Mutating a minibinder against an Archaeoglobales thioesterase superfamily protein

Our target was a thioesterase superfamily protein from Archaeoglobales, with this sequence: MFHDLFGIEVLEVKDGFARVKAKVKKEFLNIHGTAHGGFIFTLADTAFGLAVNYDSPRMAINVNINFIKPAFEGDELVAEARVEGGGKRVKFCLLRVYRGDDLIAEGTAIAYGIKKV

The binder started out as: MTREEIKQDVLDEMISYGKKQPPPLGLFFEGIEEIAKAQGLPTVAQAEAVYKKVDKEGSETLRIFYRNLIGLLNS

Predicted structure:
């Protein structure tokens, strides 16, 4: 699976919330030697998918993320996704990525329910 | 459903949820709803104007939903 390529561990999943972690490996670095934005995004997106697909399938229609601080090889990053509102079909989420107490990235996302065929 | 139909459906759900919440979030989405009734989707500028009018104390909840709304409008 895609998230397995990054060594992402699931720490908690429940309806409307997920927490995952991964270590910044050398392979995940950008040309400047810090964690690639794509890796940080993938970690947050993994938490998002778990949080919003708990009860029924949903697709992401928008995910945005702000990169606040750099992360470095060996850092353990924790991503959290929390549903902040919505209804049965639509979920509105807050995404946060941490290194210890440091906020590395923060974003928002919208998931939209899809019909089961 | 088209992309535009999905955007409108998402906005309608956001308004429905948000306007039931205590101030300032409820007030914000009442303002957004007035615009939506007239034109379907607000512009980013219109949403910002409502946000600035309502956000007097720096509510984190309002900020989160405002960011989600802007993300939707720009999607």
């Amino acid at each position: 699976m895609f998230h397995d390529l990054f060594g992402i561990e699931v720490l908690e999943v429940k309806d409307g919330f997920a927490r995952v972690k991964a270590k910044v490996k050398k392979e995940f670095l950008n040309i400047h030697g810090t964690a690639h934005g794509g890796f940080i995004f993938t970690l947050a997106d993994t938490a998002f998918g778990l949080a919003v697909n708990y009860d029924s399938p949903r697709m992401a229609i928008n995910v945005n993320i702000n990169f606040i601080k750099p992360a470095f090889e060996g850092d353990e990053l924790v991503a959290e996704a929390r549903v902040e509102g919505g209804g049965k079909r639509v979920k509105f989420c807050l995404l946060r990525v941490y290194r210890g107490d440091d906020l590395i990235a923060e974003g928002t996302a919208i998931a939209y329910g899809i019909k089961k065929v | 459903m088209t992309r535009e139909e999905i955007k409108q459906d998402v906005l309608d759900e956001m308004i429905s949820y948000g306007k039931k919440q205590p101030p300032p979030l409820g007030l914000f989405f009442e303002g957004i709803e007035e615009i939506a009734k007239a034109q379907g989707l607000p512009t980013v500028a219109q949403a910002e104007a409502v946000y600035k009018k309502v956000d007097k104390e720096g509510s984190e909840t309002l900020r989160i939903f405002y960011r989600n709304l802007i993300g939707l409008l720009n999607s």

All the structures and binding changes here were predicted by computation, and none was measured.

The first mutant paired Tyr17His, in the binder's first helix, with Ile64Leu, in its fourth. Tyr17 had hydrogen-bonded to the backbone of target Glu84 and lain over Gly85 and Gly86, while Ile64 had touched target Glu84 and Leu94. With both mutations, the modelled complex seemed more loosely bound. The binder could not be placed reliably, and neither mutation could be singled out as the cause.

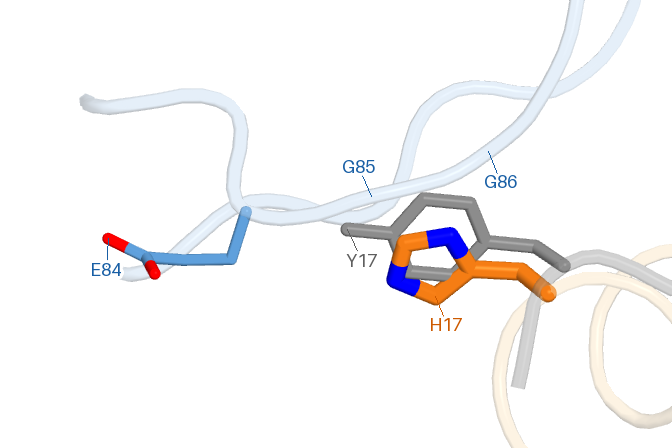
Tyr17His beside target Glu84, Gly85 and Gly86, with the old side chain gray, the new one orange and target residues blue. The close-ups each come from a single predicted structure, whose polar contacts are dashed; a bond that most other predictions lack is treated as absent in the text.

Next came Ile64Met and Leu72Gln, both in helix 4. Ile64 had rested against target Glu84 and Leu94, and Leu72 against target Ile110. This mutant was predicted to bind worse than the incumbent, still the starting design. Its placement was uncertain. Putting a polar amide beside Ile110 may have cost hydrophobic packing, though the methionine could also have been responsible.

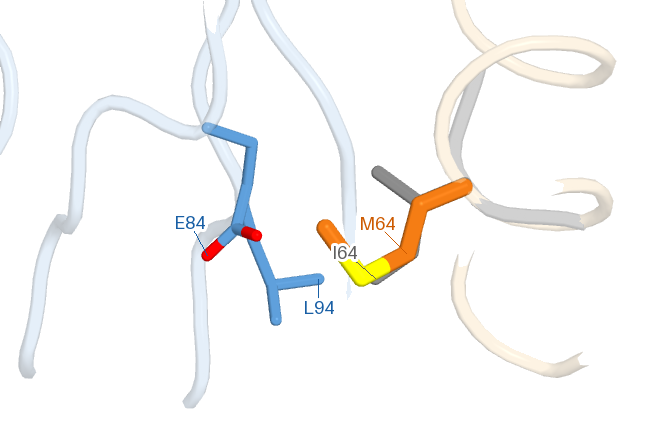
Ile64Met laid onto the earlier design's pose, with target Glu84 and Leu94.

Phe65Tyr added a hydroxyl to a helix 4 ring that had sat against target Glu84, Gly85 and Phe92. Here the mutation lowered predicted binding. No dependable arrangement emerged, but perhaps the hydroxyl lacked room or a hydrogen-bonding partner.

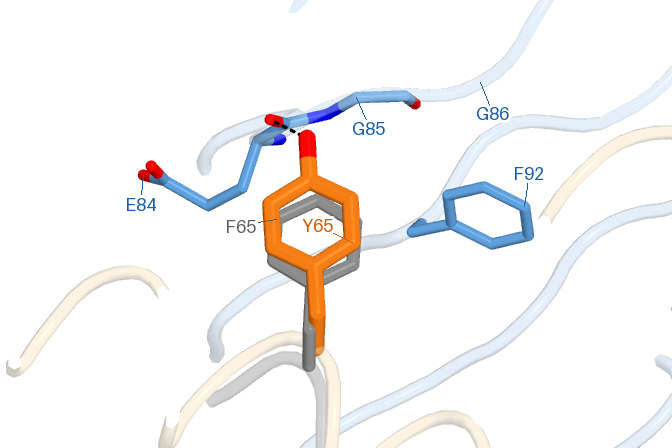
Phe65Tyr with target Glu84, Gly85, Gly86 and Phe92.

Lys53Glu reversed a charge in helix 3, where the lysine had made no lasting contact with the target. With it, the computed complex seemed about as tightly bound, and the incumbent stayed. The glutamate also remained off the interface, which probably explained the indifference.

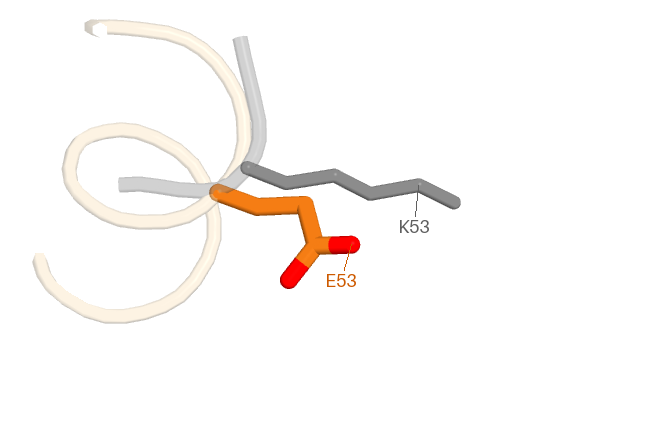
Lys53Glu, with no target residue near enough to draw.

Back in helix 4, Asn68Glu replaced an amide that had lain against target Thr108 and Ile110. The mutant was a worse predicted binder than the incumbent. Its contacts could not be read with confidence, but burying a charge beside an isoleucine would plausibly have been costly.

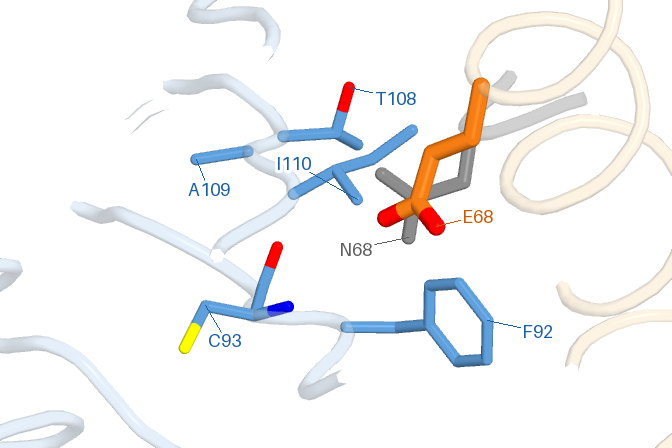
Asn68Glu with target Phe92, Cys93, Thr108, Ala109 and Ile110.

Ser75Gln lengthened the binder's C-terminal residue, which had only grazed target Ile61 and Asn62. Here the mutation kept predicted binding about steady, and it was not retained. The glutamine leaned on Ile61 and hydrogen-bonded to its backbone. Possibly the cost of ordering a flexible chain end cancelled that gain.

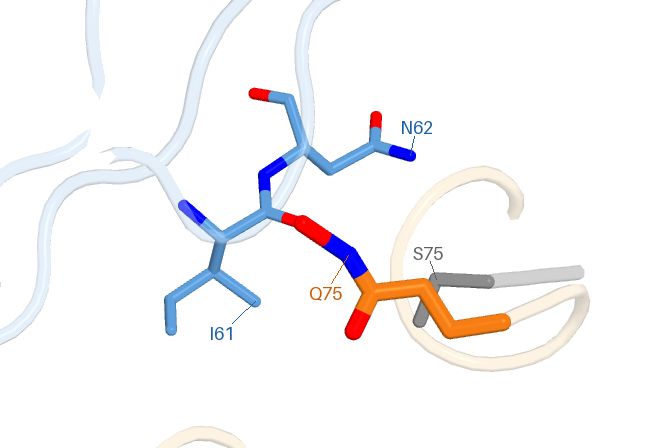
Ser75Gln with target Ile61 and Asn62.

Gly71His put a ring on helix 4 where glycine had made a backbone hydrogen bond to target Asn62. With histidine, the modelled complex seemed more loosely bound. It had no trustworthy geometry, and one guess was that the helix ran too close to the target for such bulk.

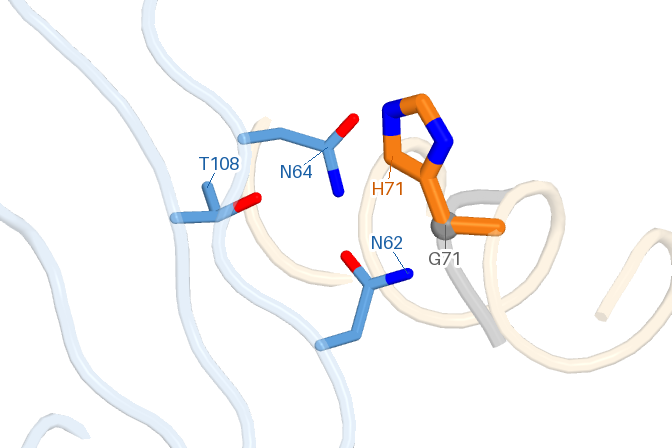
Gly71His with target Asn62, Asn64 and Thr108.

Tyr17Ser removed the helix 1 side chain that had covered target Gly85 and Gly86 and bonded to the Glu84 backbone. This mutant was predicted to be about as good a binder as the incumbent, which stayed. Serine merely brushed target Gly86 and Phe92, and binder Asn68 lost target Thr108. However, binder Met1 now met target Tyr112, binder Glu13 met target Gly86, and binder Asp9 formed a salt bridge with target Arg89. Those gains may have made up for the ring.

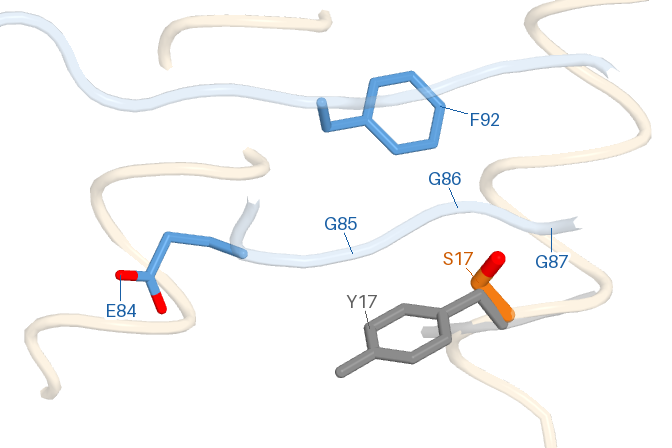
Tyr17Ser with target Glu84, Gly85, Gly86, Gly87 and Phe92.

Gly71Thr placed a branched side chain where the binder's backbone had bonded to target Asn62. Here the mutation lowered computed binding. Again the binder found no convincing position. Crowding was a possible reason, as was threonine's modest taste for helices.

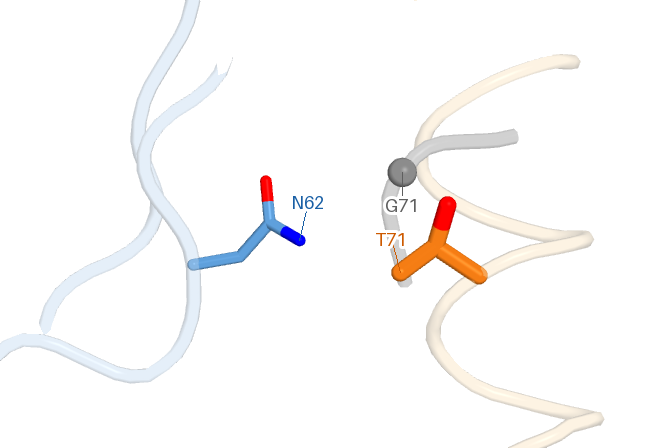
Gly71Thr with target Asn62.

Ala45Glu and Asn68Leu came together. Ala45, in helix 3, had had no regular target partner, while Asn68 had touched target Thr108 and Ile110. With this pair, the modelled complex seemed far more tightly bound, and the mutant became the incumbent.

Glu45 stayed off the interface, whereas Leu68 spread across target Phe92, Thr108, Ala109 and Ile110. Meanwhile binder Ile64 lost target Glu84, and binder Phe65 lost target Gly85. The likeliest explanation was that leucine suited this largely hydrophobic patch of strands better than asparagine or glutamate had, although neither mutation was tested alone.

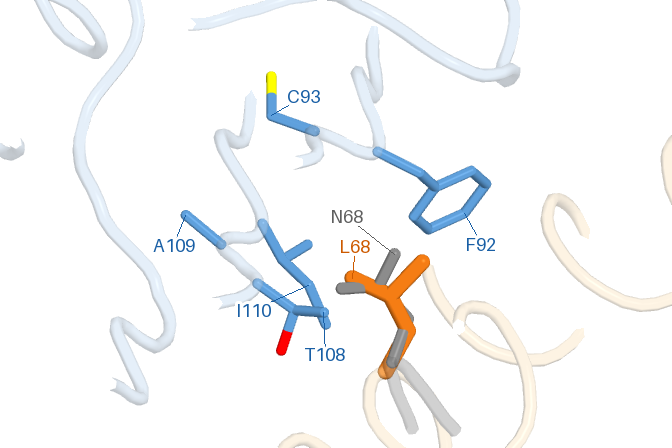
Asn68Leu with target Phe92, Cys93, Thr108, Ala109 and Ile110.

Leu68Ile then moved the branch point of the side chain covering that patch. The mutant was a better predicted binder than the incumbent and replaced it. Isoleucine kept target Phe92, Thr108 and Ile110 but gave up Ala109. Binder Val10 now reached target Ile110, and binder Glu60 came near the like-charged target Glu106. Perhaps the new shape let helix 1 settle more snugly, outweighing that repulsion.

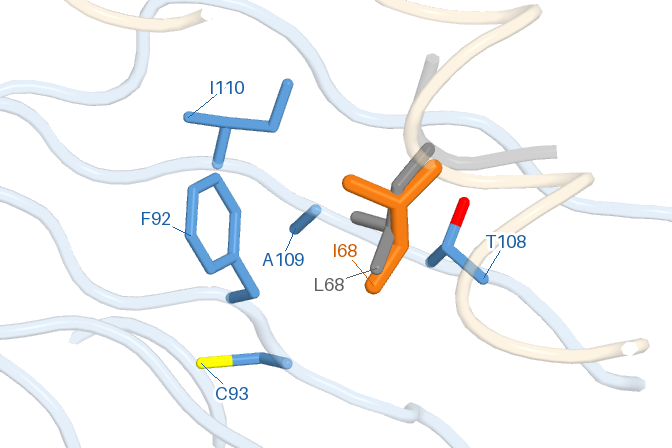
Leu68Ile with target Phe92, Cys93, Thr108, Ala109 and Ile110.

Phe65Met substituted a flexible chain for the ring that had touched target Glu84 and Phe92. Here the mutation lowered predicted binding sharply. Methionine kept only Phe92, and binder Val10 lost target Phe92 and Ile110, although binder Glu60 moved clear of target Glu106. Taken with the tyrosine result, this suggested that a plain aromatic ring fitted here and supported the neighbouring packing.

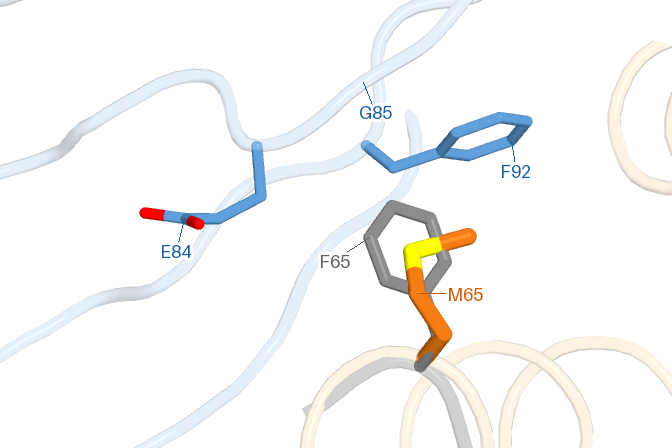
Phe65Met with target Glu84, Gly85 and Phe92.

Tyr17Trp was combined with Lys53Glu. The tyrosine had bonded to the backbone of target Glu84 and covered Gly85 and Gly86, and the lysine had been outside the interface. With these mutations, the computed complex seemed more loosely bound. Tryptophan touched the same residues without the hydrogen bond, and binder Val10 lost target Ile110. Binder Glu13 gained a hydrogen bond to the backbone of target Gly87, and binder Glu60 and Arg63 escaped their like-charged neighbours. Since Glu53 still had no partner and had been neutral earlier, the bulkier ring was the likelier cause.

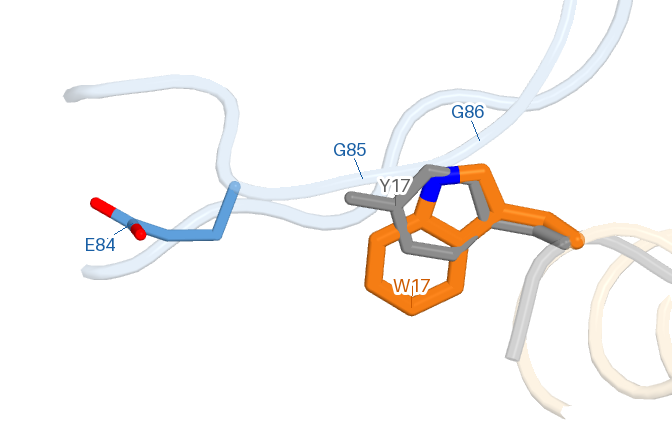
Tyr17Trp with target Glu84, Gly85 and Gly86.

Another mutant joined Leu41Glu with Gly71Ser. Leu41, in a binder loop, had made no persistent target contact, while Gly71 had bonded to target Asn62. This mutant was predicted to bind about as well as the incumbent and was not kept. Glu41 found no partner, and Ser71 only skimmed target Asn62, Asn64 and Thr108, so a small side chain appeared tolerable in this combination.

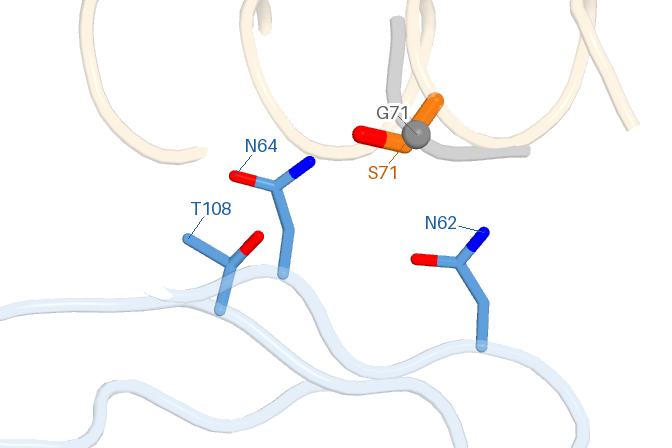
Gly71Ser in the double mutant, with target Asn62, Asn64 and Thr108.

Gly71Ser was also tried alone, again replacing the glycine bonded to target Asn62. Here the mutation lowered predicted binding. The backbone bond survived, but binder Arg63 lost its salt bridge to target Glu106, while the like-charge pairings of binder Glu60 and Arg63 also disappeared. Serine may have nudged helix 4, but the contacts did not explain why the distant Leu41Glu made a difference.

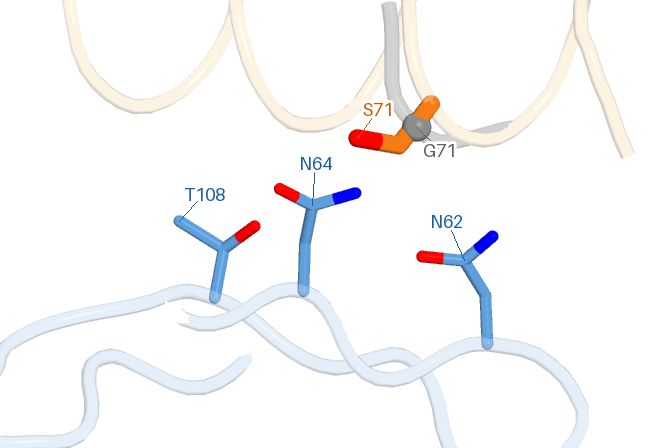
Gly71Ser alone, with target Asn62, Asn64 and Thr108.

Ile6Leu reshaped a helix 1 side chain that had rested on target Tyr112. With it, the modelled complex seemed more tightly bound, and this mutant became the incumbent. Leucine held on to Tyr112 and also reached target Ile61, probably because branching farther from the backbone let it span both.

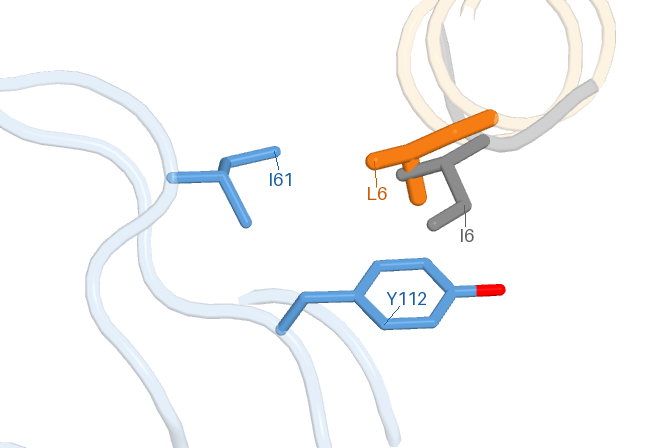
Ile6Leu with target Ile61 and Tyr112.

The best design overall thus carried Ile6Leu, Ala45Glu and Asn68Ile. It was predicted to bind far better than the start, with a confidently modelled interface, and its sequence was: MTREELKQDVLDEMISYGKKQPPPLGLFFEGIEEIAKAQGLPTVEQAEAVYKKVDKEGSETLRIFYRILIGLLNS

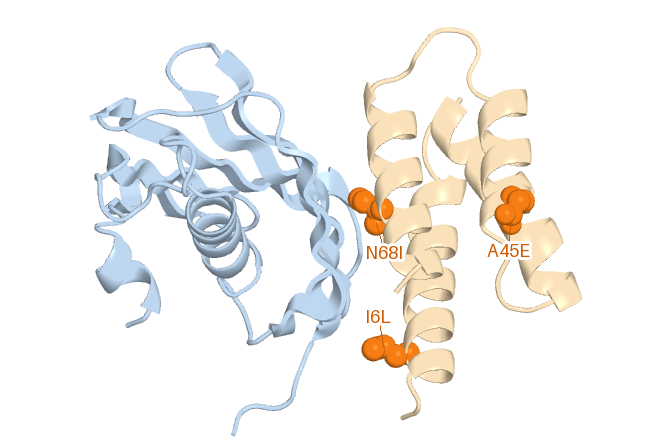
The final complex, with the target pale blue, the binder pale orange and the side chains that differ from the start as orange spheres.

So what did this target want? The predictions favored hydrophobic packing from binder helices 1 and 4 across its strands. On helix 4, that meant a branched aliphatic residue at 68, preferably isoleucine, over target Phe92, Thr108 and Ile110, with phenylalanine at 65. On helix 1, it meant leucine at 6, spanning target Ile61 and Tyr112. Binder Val10, Met14, Ile64 and Leu72 completed the patch, but none was changed alone. Around it, binder Asp9 bonded to target Tyr112, binder Glu60 paired with target Arg96, and binder Arg63 and Arg67 paired with target Glu106, all untested by mutation.

The predictions also favored keeping glycine at binder position 71, and accepted tyrosine or, in the starting design, serine at 17. They went against glutamate at 68, tyrosine or methionine at 65, histidine or threonine at 71, and probably tryptophan at 17.